Q: The target is a bacterial four helix bundle protein.

Target sequence: MAIRSIHDLEVYRLAYSLAMKIFKCTTRFPKDEIYSLTDQIRRSSRSVAINIREGYAKRRYENVFIRHLNDAFGSAEETRGWLSFALDCGYLDKDFCAHLDQEYDQLNAKFYRLMNNWKSIDA

Starting minibinder: MELDEKIELTKQRQIAGELTVENVLETIAELKKEVKADPNATPDDFMKLFELLDFAFNYDAENPQ

Co-folded model of the target and the binder:
């Protein structure tokens, strides 16, 4: 009998990995940002993965699961917003930031496809 | 055939190039109807199908035709 876990979802592994990239790239942000931009971007990036995990735990209620995926989508977009500020403040290399933003865009495209295709399957 | 076996077969056929992602979506739709009609089905059976959907999109993105 296979043991089911959140780690069986690729979307969770991607969200978690991206949150760790955010953690690493923010360690060099100015100390003045510790309780502002650094805190905000770390919180939103971690919320992407944590929303998926919370939805998975509540999976007996399909609509609750999908709602949490949508919240994860929102947290990923928030993280992209903070990345824009980090770039414009000069805290991140331009090419590195563009790559990371692209990874979040791809993650959100995946959330969108999963949510929409899962709903249409019910037709 | 059991749900786990059907899921694994579907993955294997996609990897072998026998199924497009669209074919996998059609298969998932059929399996979801079967799970809905099964009085013994559990929320984990629906999650297995969601996991298959997740796999299919990731595989397709990593292995463009």
């Amino acid at each position: 009998m296979a043991i089911r876990s959140i780690h069986d979802l690729e979307v969770y592994r991607l969200a978690y990995s991206l949150a760790m990239k955010i953690f690493k790239c923010t360690t060099r942000f100015p100390k003045d940002e510790i309780y502002s931009l650094t805190d905000q971007i770390r919180r939103s990036s971690r919320s992407v993965a944590i929303n998926i995990r919370e939805g998975y735990a509540k999976r007996r209620y399909e609509n609750v699961f999908i709602r949490h995926l949508n919240d994860a989508f929102g947290s990923a977009e928030e993280t992209r917003g903070w990345l824009s500020f980090a770039l414009d403040c000069g805290y991140l290399d331009k090419d590195f930031c563009a790559h990371l933003d692209q990874e979040y865009d791809q993650l959100n495209a995946k959330f969108y496809r999963l949510m929409n295709n899962w709903k249409s399957i019910d037709a | 055939m059991e749900l786990d076996e059907k899921i694994e077969l579907t993955k294997q056929r996609q990897i072998a190039g026998e199924l497009t992602v669209e074919n996998v979506l059609e298969t998932i739709a059929e399996l979801k109807k079967e799970v809905k009609a099964d009085p013994n089905a559990t929320p984990d059976d629906f999650m297995k199908l969601f996991e298959l959907l997740d796999f299919a999109f990731n595989y397709d993105a990593e292995n463009p035709q």

A: All structures and outcomes here are computed predictions, not experimental measurements.

Q: In the binder's third helix, N58 touches target E10 and hydrogen-bonds to target K110. Does N to I at position 58 give better predicted affinity than the start?

A: No, about equal, so the start stays. Isoleucine still touches E10 but loses the hydrogen bond, suggesting that bond adds little here.

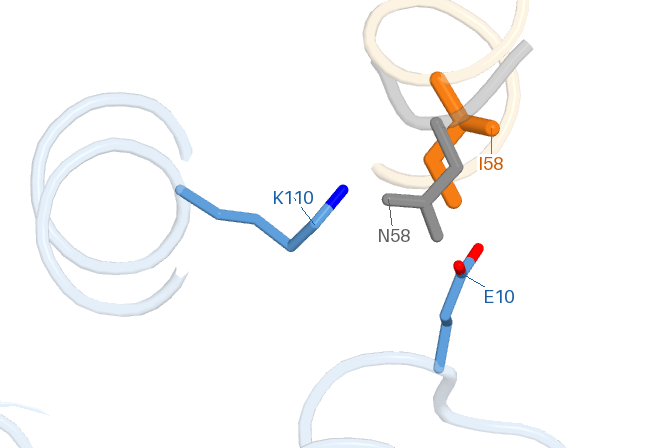
N to I at position 58, with the old side chain gray, the new one orange, and target E10 and K110 blue. Dashes in these pictures mark polar contacts in a single prediction; the text follows the consensus of the predictions, so the two can differ.

Q: On the same helix, D54 hydrogen-bonds to the target backbone at E10 and V11 and forms a salt bridge with target K110. Does D to P at position 54 strengthen or weaken the complex?

A: It greatly weakens the modelled complex and is dropped. No reliable pose emerges, but proline cannot make those side-chain bonds and probably distorts the helix.

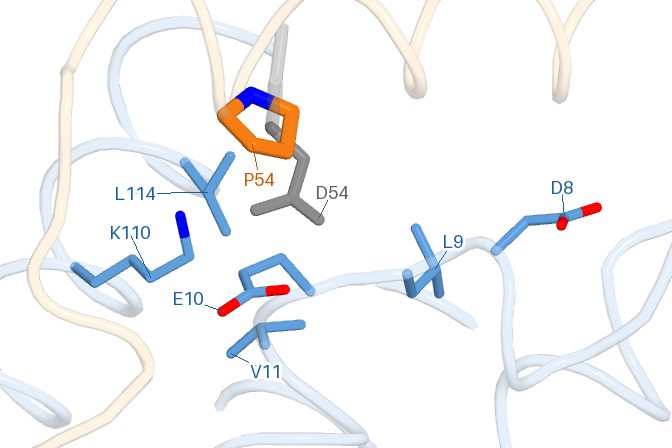
D to P at position 54, overlaid on the earlier pose near target E10, V11 and K110.

Q: K32, in the binder's second helix, forms salt bridges with target E62 and D122, touches target W118 and I121, and hydrogen-bonds to W118's backbone. Following K to V at position 32, how does binding compare?

A: It is predicted to be far worse, so lysine stays. The candidate's placement is uncertain, though short, uncharged valine presumably cannot replace those polar links.

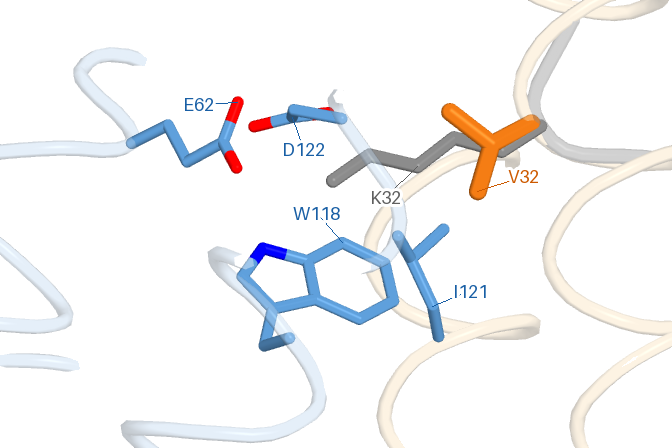
K to V at position 32, overlaid on the earlier pose near target E62, W118, I121 and D122.

Q: L49, in the binder's third helix, rests against target W118. Does L to Y at position 49 gain or lose affinity?

A: It loses a great deal of predicted affinity and is set aside. There is no dependable structure to inspect; tyrosine's ring may be too bulky here.

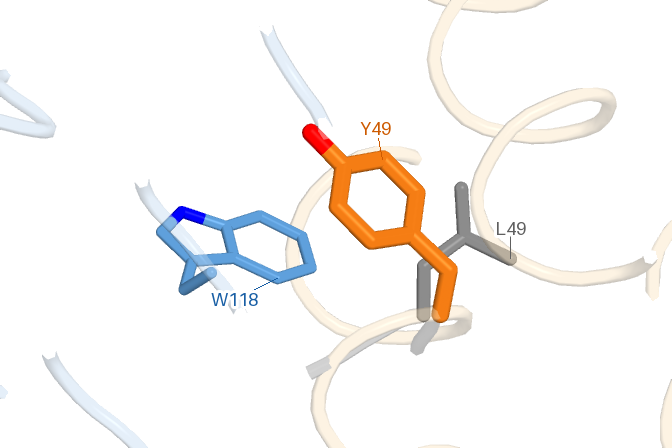
L to Y at position 49, overlaid on the earlier pose beside target W118.

Q: Back at binder D54, which bonds to the target's backbone and K110, does D to E at position 54 give better affinity?

A: Yes, far better predicted affinity, making this the best design so far. Glutamate keeps the backbone bonds to target E10 and V11 and lies against target L9, E10 and L114, while binder N58 gains a hydrogen bond to E10. The extra carbon may improve the fit enough to outweigh losing the K110 salt bridge and sitting near E10's negative charge.

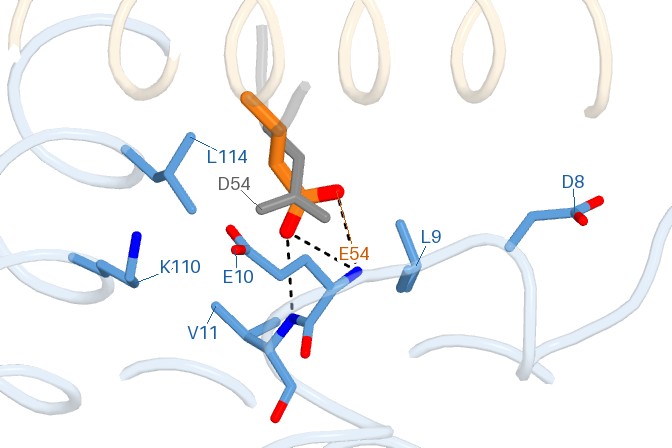
D to E at position 54, with target L9, E10, V11, K110 and L114.

Q: One helical turn along, binder F57 now touches target R113 and N117. Does F to L at position 57 strengthen or weaken the complex?

A: It strengthens the predicted complex and is carried forward with E54. Leucine keeps both contacts and adds target L114, though the binder's A29 loses target I121 and its K32 loses the backbone bond. A smaller, branched side chain probably settles better against this target helix.

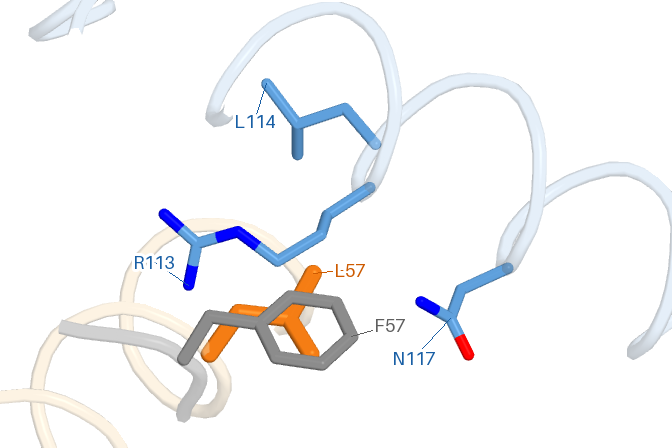
F to L at position 57, with target R113, L114 and N117.

Q: Binder E54 holds the target backbone at E10 and V11. Following E to M at position 54, how does the candidate compare with the best design so far?

A: It is expected to bind far worse, so glutamate stays. Methionine touches target L9, E10, V11 and L114 but makes neither hydrogen bond. Packing alone apparently cannot replace a carboxylate here.

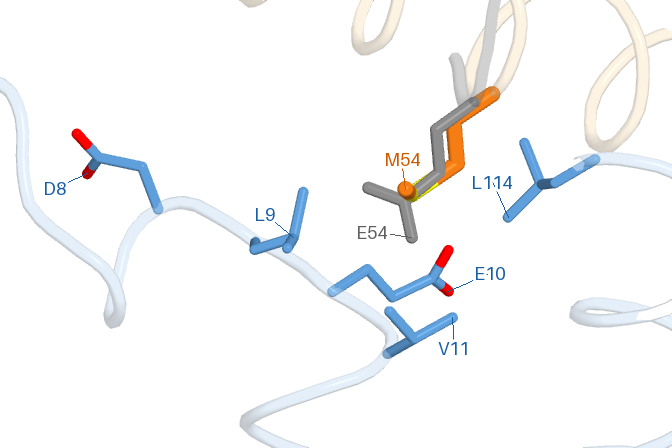
E to M at position 54, with target L9, E10, V11 and L114.

Q: Binder N58 now hydrogen-bonds to target E10 and K110. Does N to Q at position 58 gain or lose affinity?

A: It loses predicted affinity and is not kept. Glutamine retains the K110 bond but only rests against E10, perhaps because its extra length misplaces the amide.

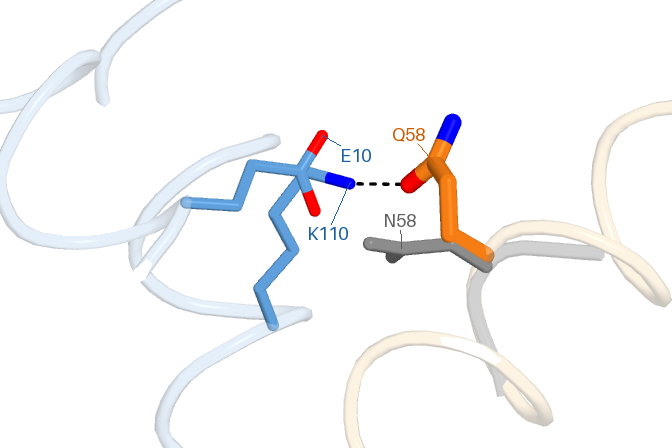
N to Q at position 58, with target E10 and K110.

Q: L53, in the binder's third helix, sits against target L114, N117 and W118. Does L to S at position 53 give better affinity?

A: No, much poorer computed affinity, so leucine remains. No trustworthy pose results, but small, polar serine would probably leave this largely hydrophobic patch uncovered.

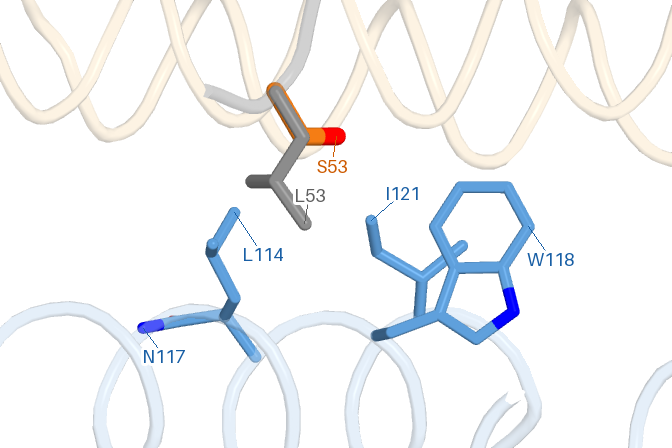
L to S at position 53, overlaid on the earlier pose near target L114, N117 and W118.

Q: On that helix, binder E51 forms a salt bridge with target R4 but lies near the negative target D8. Does E to M at position 51 strengthen or weaken the complex?

A: It strengthens the modelled complex and joins E54 and L57. Methionine gives up the salt bridge and nestles against target D8 and L9. Less repulsion and more nonpolar contact may both contribute.

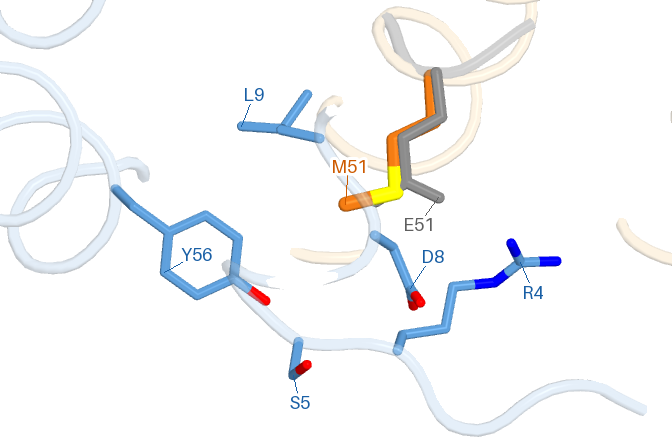
E to M at position 51, with target R4, D8 and L9.

Q: N23, in the binder's second helix, has no lasting contact with the target. Following N to Q at position 23, how does binding compare?

A: Predicted binding is comparable, and asparagine stays. Glutamine makes no consistent contact either, which likely explains the result.

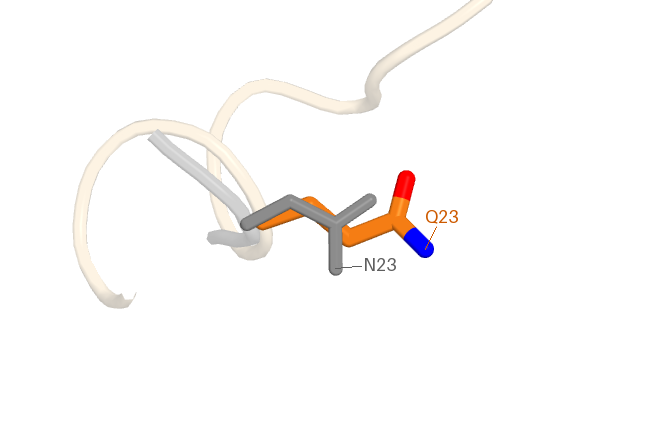
N to Q at position 23, with no target residue close enough to draw.

Q: F46, in the binder's third helix, only grazes target E62 and W118. Does F to I at position 46 gain or lose affinity?

A: It gains predicted affinity, giving a new best design so far. Isoleucine makes fuller contact with both residues, suggesting its compact shape fits better than a flat ring.

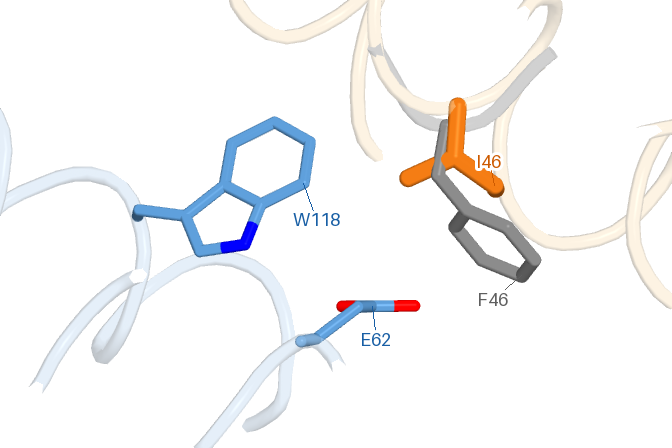
F to I at position 46, with target E62 and W118.

Q: I28, in the binder's second helix, leans on target I121. Does I to F at position 28 give better affinity?

A: No, far poorer predicted affinity, so isoleucine stays. Phenylalanine touches target W118 as well as I121. Binder A29 and K32 regain their earlier contacts, while binder I46 loses target E62. These changes do not readily explain so large a drop, though crowding around W118 is possible.

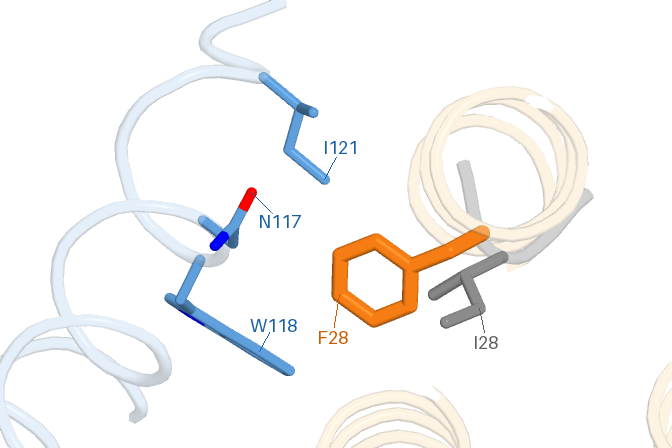
I to F at position 28, with target N117, W118 and I121.

Q: K48, in the binder's third helix, touches target I3. Does K to M at position 48 strengthen or weaken the complex?

A: It does neither in the predictions, so lysine remains. Methionine touches target R4 instead, plausibly trading one modest contact for another.

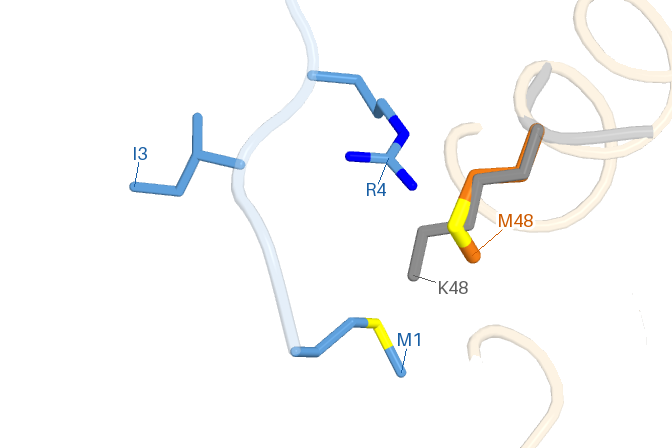
K to M at position 48, with target M1, I3 and R4.

Q: Binder L49 still rests against target W118. Following L to F at position 49, how does binding compare?

A: The candidate is predicted to bind far worse and is dropped. Phenylalanine still meets W118, and binder M47 gains target L9, but binder M51 loses L9 and binder L57 loses target N117. Together with the tyrosine result, this suggests a ring here disturbs how the helix sits.

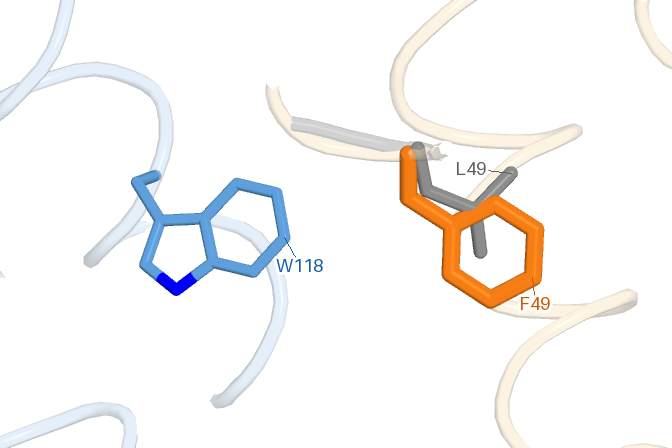
L to F at position 49, with target W118.

Q: Binder N58 still hydrogen-bonds to target E10 and K110. Does N to R at position 58 gain or lose affinity?

A: Neither; predicted affinity is conserved, and asparagine stays. Arginine forms a salt bridge with E10, which may offset losing the K110 bond.

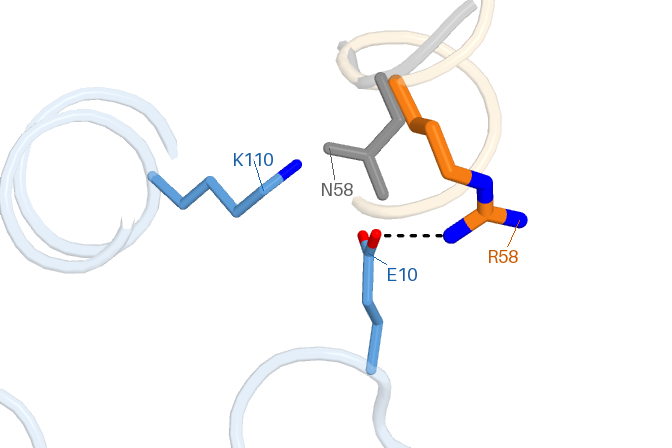
N to R at position 58, with target E10 and K110.

Q: Which design is best overall?

A: The one combining F to I at position 46, E to M at position 51, D to E at position 54 and F to L at position 57. Its predicted binding is far better than the start's, and its interface is modelled with confidence.

Its sequence: MELDEKIELTKQRQIAGELTVENVLETIAELKKEVKADPNATPDDIMKLFMLLEFALNYDAENPQ

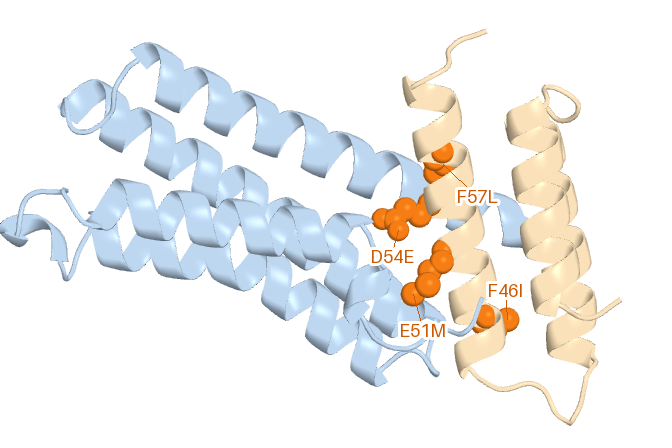
The whole final complex, with the target pale blue, the binder pale orange, and side chains that differ from the start as orange spheres.

Q: What does this target want from a binder?

A: The predictions favor a third helix that lays nonpolar side chains across target L9, L114 and W118. On the binder, that means isoleucine at 46, methionine at 51, and leucine at 49, 53 and 57. Binder M47 and F50 also cover the area around target F65, though no mutation tests them.

Polar anchors matter too. The favored ones are glutamate at binder position 54, reaching the target backbone at E10 and V11, and lysine at 32, pairing with target E62 and D122. Beside that lysine, isoleucine at 28 suits target I121. Binder positions 23 and 48 tolerate the mutations tried, while 58 accepts isoleucine or arginine in the designs tested but fares worse with glutamine.

The predictions argue against aromatic rings at binder positions 28, 46, 49 and 57, valine at 32, serine at 53, proline or methionine at 54, and glutamate at 51 beside target D8.